# Side-chain changes in a minibinder against a DUF4304 protein

The target is a DUF4304 domain-containing protein from Sphingosinithalassobacter.

Target sequence: MKSVEKNRIKSVARKIGFHDKGDFLVRARSKDIIAGLAIDGAPSSTYVWTFLLPAFDDLEFMHMSLGARVVNLATLEQPLEESLKDAWDAISPIRDAERLIAYLDAEGIGGEYAEWTRFICLIRLGKFDEAEGMLSSVKNLTAASIPQKLKEMDEFKSYGGWAAVQDLLVEWSSRTDQLVSGVPLEL

Starting binder sequence: MKRKHTIIYKGREIVLEADADTSLNELIAQALRQLGEDPDALEIDPELLALIRDVWYAEAARGAR

In silico complex, binder last:
């Protein structure tokens, strides 16, 4: 039952420019952002989420912690294709770190990954005083690999300051791009 | 087996049962049922969603390791 619904969503999404990576329907790797849609099931329905991820994070896996739930197949009243186009249009302008912060603020997106994302966006943008001001809160984040990433970041910062940390983000982006390697993504 | 995660939302304890394979939407449904709300509601209070996402992200990360 759920696999039929997932395959329907994937089929429609492929027609309009998305590429499958499991349950992720990836479409763009812009200047700073990997973006697309994600399929996620529940007992009563199959849902679609938007996703946006900072491409300069050291991502272990793709996830929708910054996205919004935009389709419920059980209650959908317009054609699925139009709903997926509308979902994409809502996030496609978000192409750099500055716009990602603005998006998180406008949508009220919180949680540990949102806080981590704000922090690394500030570093990406060269807003080092603001990044420094976040350190006390970011040190308390415990989710996933955030503590290990902070340890690596602290080593670079000790060596060469915030500029060295910016260089680490470039190195992280090379690792993260492997998650979407071989996919003809929009810029 | 699924682990229990307790979140505090507007002074109320909500217990989420999750493992690395538990979908984000399943966790949303668990929370909304405990609050007496429609588990299939498309819009979710951002404060509640942030707490649920943290549980989901932590478990998804365990499965990725």
């Amino acid at each position: 039952m759920k696999s039929v619904e997932k395959n329907r969503i994937k089929s429609v999404a492929r027609k309009i420019g998305f590429h499958d990576k499991g349950d992720f329907l990836v479409r763009a790797r812009s200047k700073d952002i990997i973006a697309g849609l994600a399929i996620d099931g529940a007992p009563s329905s199959t849902y679609v989420w938007t996703f946006l991820l900072p491409a300069f994070d050291d991502l272990e896996f793709m996830h929708m912690s910054l996205g919004a739930r935009v389709v419920n197949l059980a209650t959908l009243e317009q054609p699925l294709e139009e709903s997926l186009k509308d979902a994409w249009d809502a996030i496609s302008p978000i192409r750099d770190a500055e716009r990602l912060i603005a998006y998180l603020d406008a949508e009220g997106i919180g949680g540990e990954y949102a806080e981590w994302t704000r922090f690394i966006c500030l570093i990406r943008l060269g807003k080092f005083d603001e990044a420094e001001g976040m350190l006390s809160s970011v040190k308390n984040l415990t989710a996933a690999s955030i503590p290990q990433k902070l340890k690596e970041m602290d080593e670079f910062k000790s060596y060469g300051g915030w500029a060295a940390v910016q260089d680490l983000l470039v190195e992280w982006s090379s690792r993260t791009d492997q998650l979407v390697s071989g996919v003809p993504l929009e810029l | 087996m699924k682990r229990k995660h307790t979140i505090i939302y507007k002074g109320r304890e909500i217990v989420l049962e999750a493992d690395a394979d538990t979908s984000l939407n399943e966790l949303i449904a668990q929370a909304l049922r405990q609050l007496g709300e429609d588990p299939d509601a498309l819009e979710i209070d951002p404060e509640l969603l942030a707490l649920i996402r943290d549980v989901w992200y932590a478990e998804a990360a365990r499965g990725a390791r």

All structures and effects described here are computed rather than measured, each effect resting on a prediction of how well the two chains fit together.

## The binder's two helices

The first design changes three binder residues: N25->Y, D54->H and A60->Q. N25, in helix 1, hydrogen-bonds to target D40, W49 and R69. In helix 2, D54 lies against target G111 and E112 and bonds to the E112 backbone, while A60 touches target F61. Predicted affinity decreases sharply. Y25 shifts toward target A42 and P43 and keeps only its backbone bond to D40, H54 loses the bond to E112, and Q60 still touches F61. The lost hydrogen bonds are a plausible cause, though no single change can be blamed.

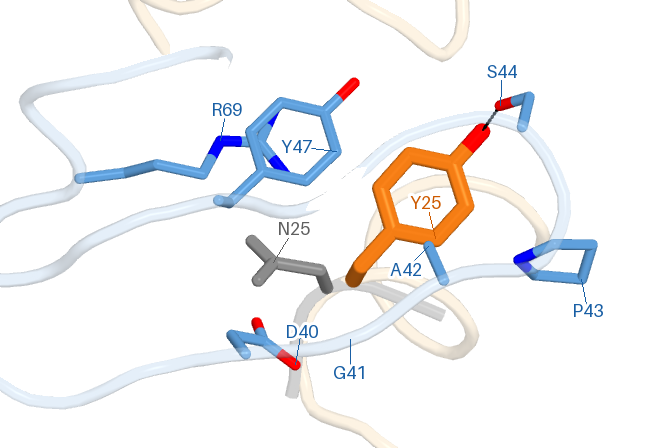
N25->Y near target D40, P43, Y47 and R69, with the old side chain in gray, the new one in orange and target residues in blue. Throughout, dashed lines are the polar contacts of just the one model drawn; the discussion ignores those that don't recur across predictions.

The second design makes the change S23->P just before helix 1, where the binder's serine hydrogen-bonds to the backbone of target G41. The change is predicted to be beneficial, and this design becomes the parent sequence, on which further changes are made. P23 only grazes target D40 and G41, so contacts do not explain the gain. Proline restricts the backbone and may hold the start of the helix in a suitable position.

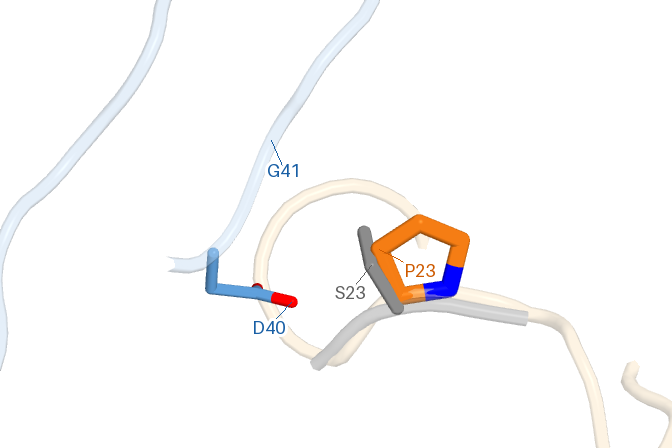
S23->P beside target D40 and G41.

Binder Y57, in helix 2, sits among target F61, H63, Y113, A143 and A144. With Y57->W, predicted affinity decreases. Tryptophan keeps all these neighbors and also reaches target E112 and I146, but more contact need not mean a better fit. The larger ring may be awkward in a site that already accommodates tyrosine.

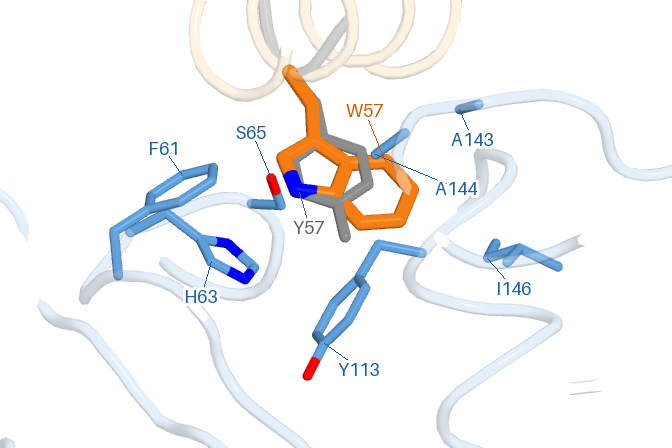
Y57->W among target F61, H63, Y113, A143, A144 and I146.

The next design combines P23->R, I44->W and A60->V. In the parent sequence, P23 grazes target D40 and G41, I44 in the loop between the helices brushes target R69, and A60 touches target F61. The combination is predicted to be strongly deleterious. R23 forms salt bridges with target D23 and D40, W44 settles against target W49 and R69, and V60 stays on F61. However, binder I28 loses contact with R69 and binder L49 with W49. The tryptophan may displace them, although giving up the proline or branching the side chain at 60 could also matter.

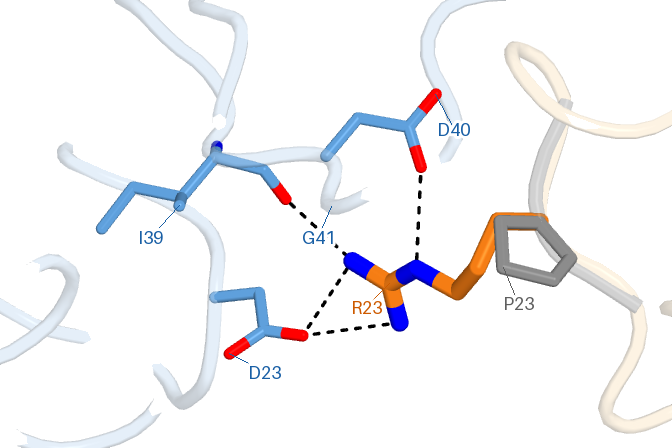
P23->R near target D23, I39, D40 and G41.

## The connecting loop and the ends of the helices

Binder A41, in the connecting loop, hydrogen-bonds through its backbone to target R69. The change A41->D is predicted to be neutral and is not kept. Aspartate retains the backbone bond but forms no salt bridge with the arginine, which suggests that the main chain does the work at this position.

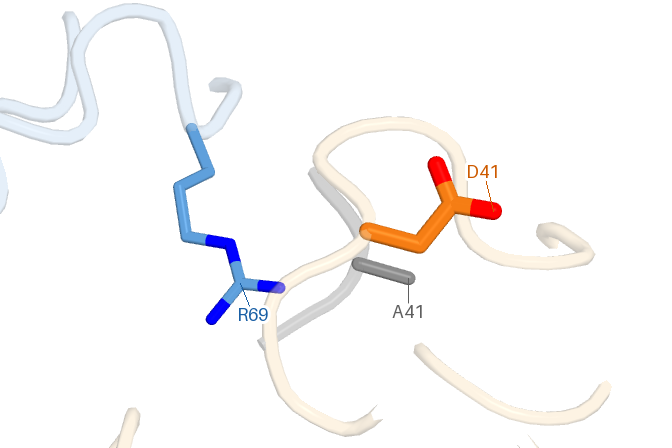
A41->D beside target R69.

At the start of helix 2, P46->N replaces a binder proline that lies just within reach of target E107 and G108. Predicted affinity is essentially unchanged, so the parent sequence stands. N46 gains a hydrogen bond to the E107 backbone, but at the edge of the interface such a bond may be worth little more than the bonds to water it replaces.

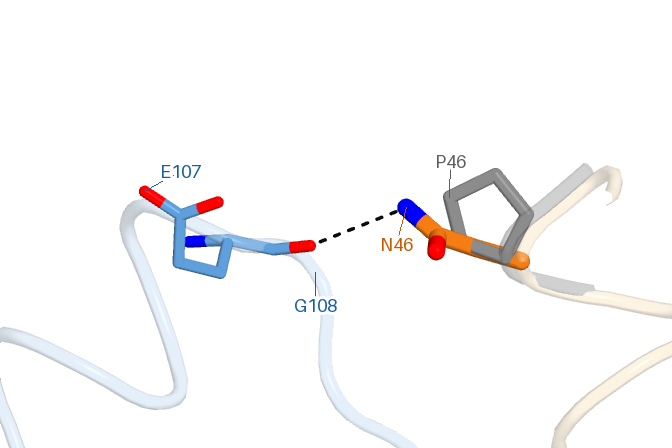
P46->N next to target E107 and G108.

Near the other end of helix 2, binder A61 touches target F61 and A144. A large decrease in predicted affinity follows from A61->M. Methionine keeps both contacts and extends to target E60. The helix probably lies so close to these target loops that a long side chain disturbs its seating.

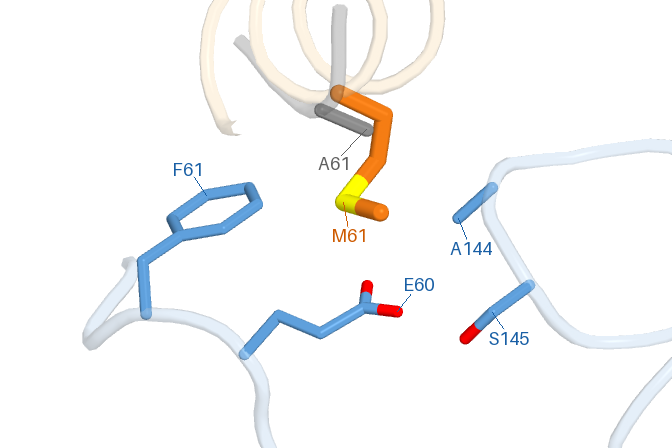
A61->M with target E60, F61, A144 and S145.

The change L42->F concerns a binder loop residue that rests against target Y47, R69 and V70. It is predicted to be beneficial and enters the parent sequence. Phenylalanine extends the contact to target V71 and N72, and its backbone bonds to R69. Broader coverage of this strand may outweigh a few losses nearby, including the hydrogen bond from binder D40 to target Y47 and the contact of binder I28 with R69.

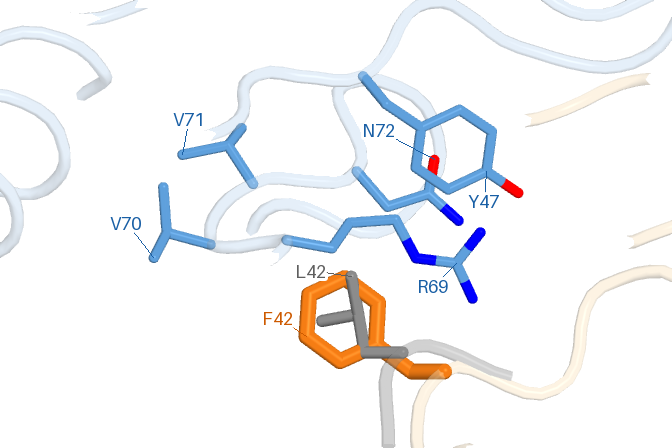
L42->F against target Y47, R69, V70, V71 and N72.

The following design carries P23->G, N25->S and F42->L. Beforehand, binder P23 touches target G41, N25 bonds to target D40 and R69, and F42 covers target Y47 and R69 through N72. Together the changes are predicted to be neutral, and none is carried forward. G23 makes little contact and L42 covers only R69 and V70, but S25 bonds to target D40, W49 and R69, and the two contacts just noted for binder I28 and D40 return. Since two earlier gains are removed at no net predicted cost, the serine may be compensating.

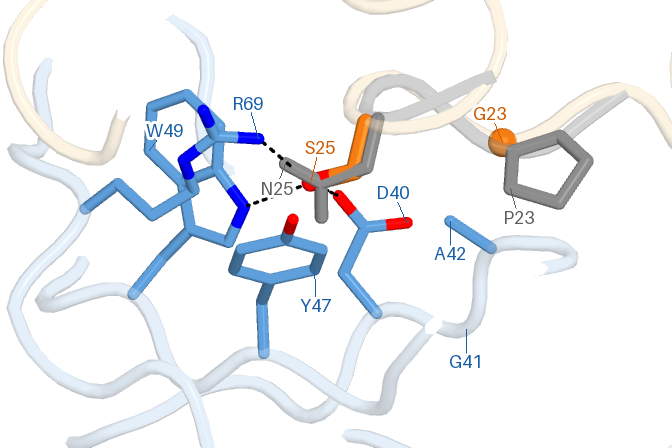
N25->S and P23->G near target D40, G41, Y47, W49 and R69.

## Helix 2 and the target's loops

Binder R53 hydrogen-bonds to the backbone of target M64, S65 and G67. One design makes R53->Y together with I44->V and A64->N, at binder positions that respectively brush target R69 and touch target F61. Predicted affinity decreases substantially. V44 and N64 keep the old contacts, while Y53 leans on target W49 and S65 and retains only the bond to M64. A single hydroxyl cannot match arginine's spread of hydrogen-bond donors, a likely contribution to the loss, though the other changes may share in it.

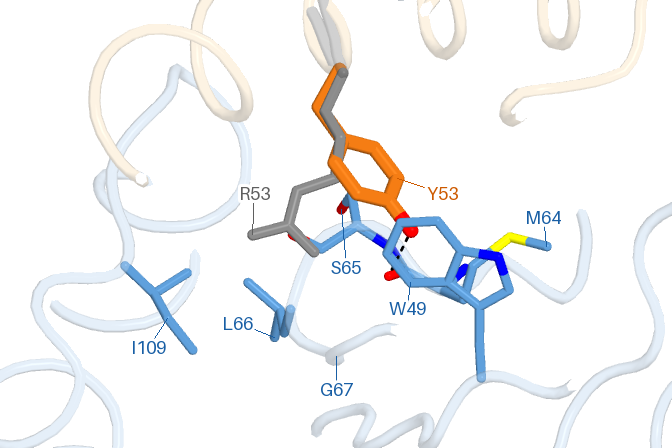
R53->Y near target W49, M64, S65 and G67.

R53->Y is also combined with Y57->F and A61->Y, altering the binder's arginine on the target M64 to G67 loop, its tyrosine between target F61 and Y113, and its alanine against target F61 and A144. This set is predicted to be highly deleterious. Y53 bonds to M64 and S65 but not G67, F57 loses F61 and A143, and Y61 spreads to target E60 and S145. Bulk at 61 echoes the methionine result, but the three effects cannot be separated.

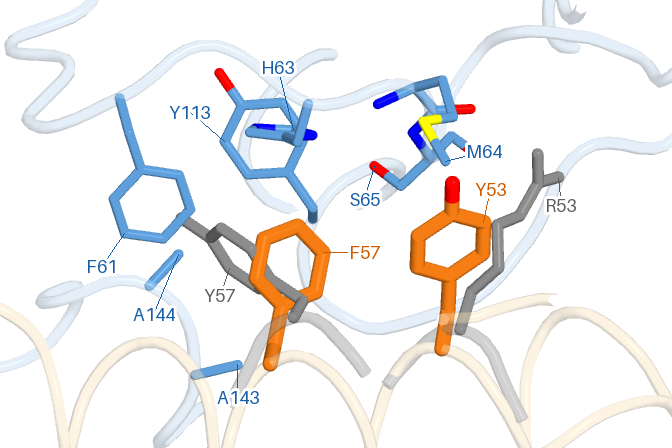
Y57->F and R53->Y with target F61, H63, M64, S65, Y113 and A144.

Next come L24->W, L49->F and D54->E. Both binder leucines touch target W49, with L24 also reaching target M64, and D54 bonds to the backbone of target E112. Predicted affinity decreases steeply. The binder cannot be placed reliably on the target, so no new contacts can be described. Two larger rings may crowd W49, or the longer acid may no longer fit beside E112.

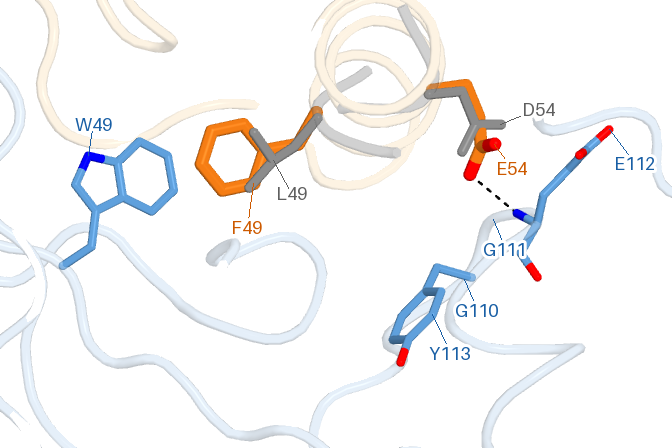
D54->E and L49->F with target W49, G110, G111, E112 and Y113.

The single change D54->F removes the binder aspartate that lies against target G111 and E112, close to the like charge of the glutamate. It is predicted to be strongly deleterious, and again the binding position is uncertain. Any relief of charge repulsion seems to be outweighed, perhaps because a bulky ring cannot hydrogen-bond to the target backbone there.

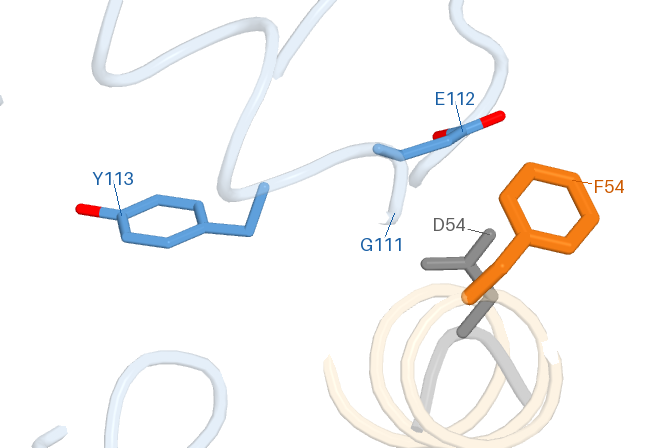
D54->F near target G111, E112 and Y113.

D54->S puts a small polar residue in place of the same aspartate, with its close contact to target G111 and E112. Here too the decrease in predicted affinity is large. Serine keeps a hydrogen bond to the E112 backbone but loses the close fit against both residues, so that bond alone appears insufficient. Aspartate may have just the length and charge to meet the backbone amides where this target helix begins, consistent with the results for histidine, glutamate and phenylalanine.

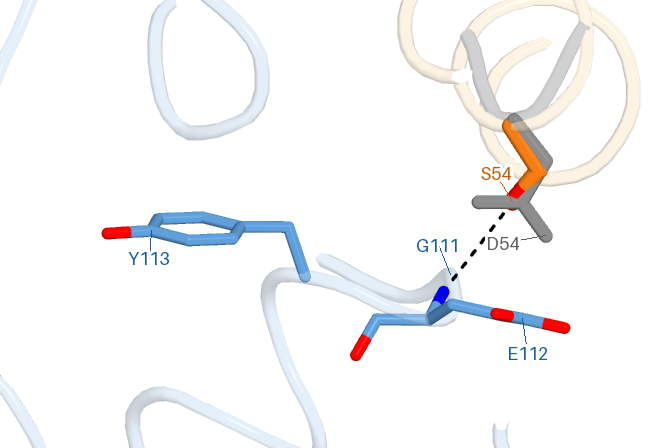
D54->S beside target G111, E112 and Y113.

## Contacts along the target's strands

Another design joins K10->Q with N25->S and F42->L. Binder K10 has no stable contact with the target, N25 bonds to target D40 and R69, and F42 covers target Y47 and R69 through N72. Predicted affinity increases, and all three changes pass into the parent sequence. Q10 remains away from the target, S25 preserves the bonds to D40 and R69, and L42 touches R69, V70 and V71 while keeping the backbone bond. Binder I28 regains target R69, and binder D40 regains target Y47.

The same changes at 25 and 42 are predicted to be neutral alongside P23->G, so keeping the proline may account for the difference, although a role for Q10 cannot be excluded. Phenylalanine at 42 is evidently dispensable in this setting.

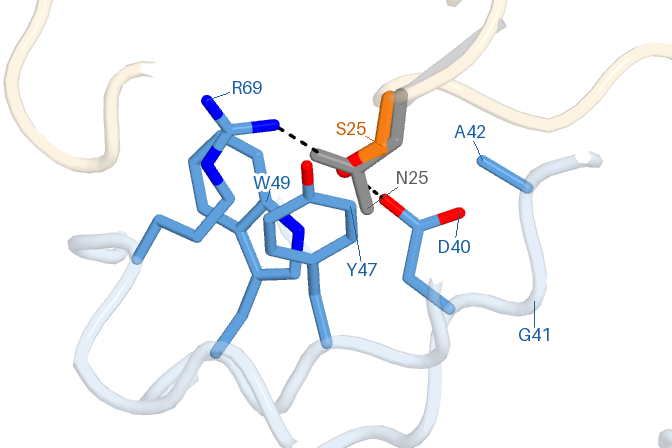
N25->S among target D40, Y47, W49 and R69.

D40->S, I44->L and D54->S are then made together. Binder D40 bonds to target S44 and Y47 and, through its backbone, to N72; I44 brushes target R69; and D54 bonds to the target E112 backbone. The design is predicted to be deleterious. Both serines make only faint contact and L44 has no stable target partner, while binder R65 gains a salt bridge with target E60. The lost hydrogen bonds probably contribute, but because D54->S alone lowers predicted affinity in an earlier parent sequence, the cost of D40->S remains unknown.

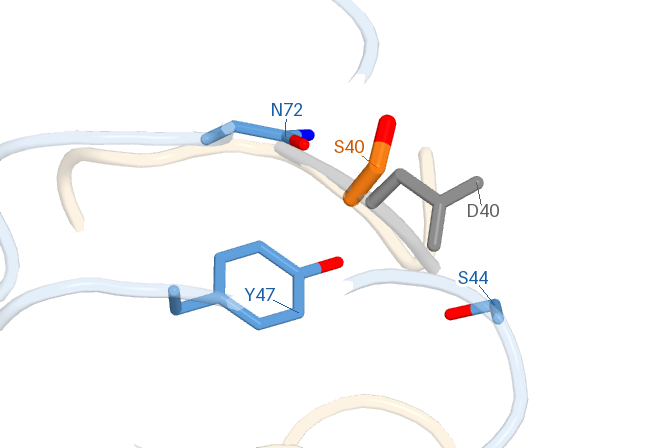
D40->S near target S44, Y47 and N72.

In helix 2, L49->M replaces a binder leucine that touches target W49. The predicted effect is neutral, and leucine stays. Methionine maintains the contact, although binder L42 loses its backbone bond to target R69 and its contacts with V70 and V71. A flexible hydrophobic side chain of similar size appears to serve about equally well.

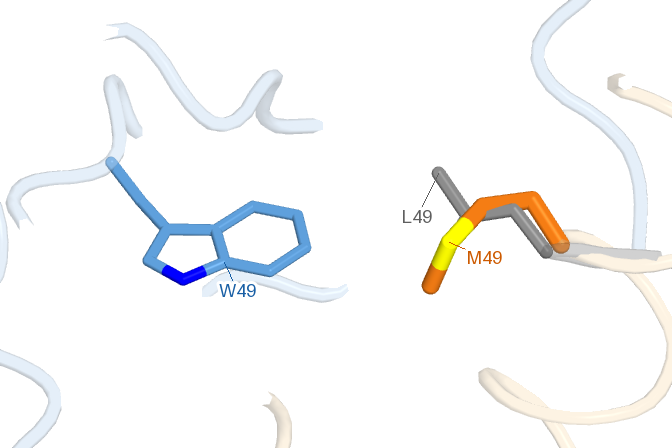
L49->M against target W49.

## The interface as a whole

The best design differs from the start by K10->Q, S23->P and N25->S, with position 42 back at leucine. Its predicted affinity is much higher than that of the starting binder, and its interface is modelled with confidence.

Final binder sequence: MKRKHTIIYQGREIVLEADADTPLSELIAQALRQLGEDPDALEIDPELLALIRDVWYAEAARGAR

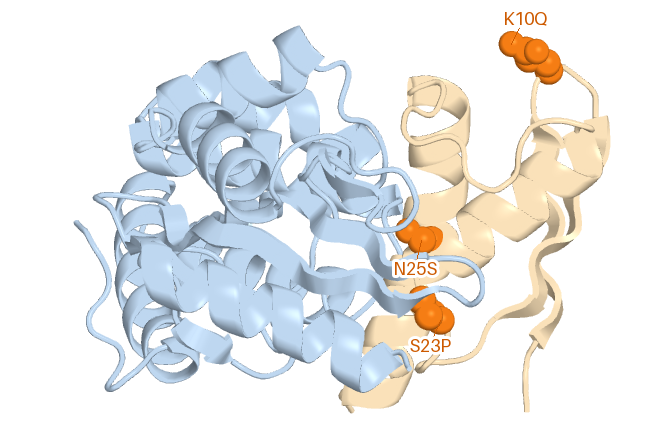
The final complex, with the target in pale blue, the binder in pale orange and the side chains that differ from the start as orange spheres.

Along the target's strands, the predictions favor proline at binder position 23 and a compact polar residue at 25, serine or asparagine, that bonds to target D40 and R69. Binder L24, I28 and L49 surround target W49 with medium-sized hydrophobic side chains, and methionine is tolerated at 49. The connecting loop supplies backbone bonds to target R69, leucine or phenylalanine at 42, and an aspartate at 40 that bonds to target S44 and Y47.

Along helix 2, the predictions favor aspartate at binder position 54, despite the nearby charge of target E112, along with tyrosine at 57 and alanine at 61. Arginine at 53, bonded to the backbone of the target's M64 to G67 loop, and alanines at 60 and 64 against target F61 also look worth keeping, though they are varied only in combination. Binder W56 completes this face against target H63 and M64.

The predictions argue against replacing binder D54, enlarging the side chains at 57 and 61 and, less certainly, adding large aromatic rings around target W49. Extra contacts alone are a poor guide here, since several designs gain them while predicted affinity decreases.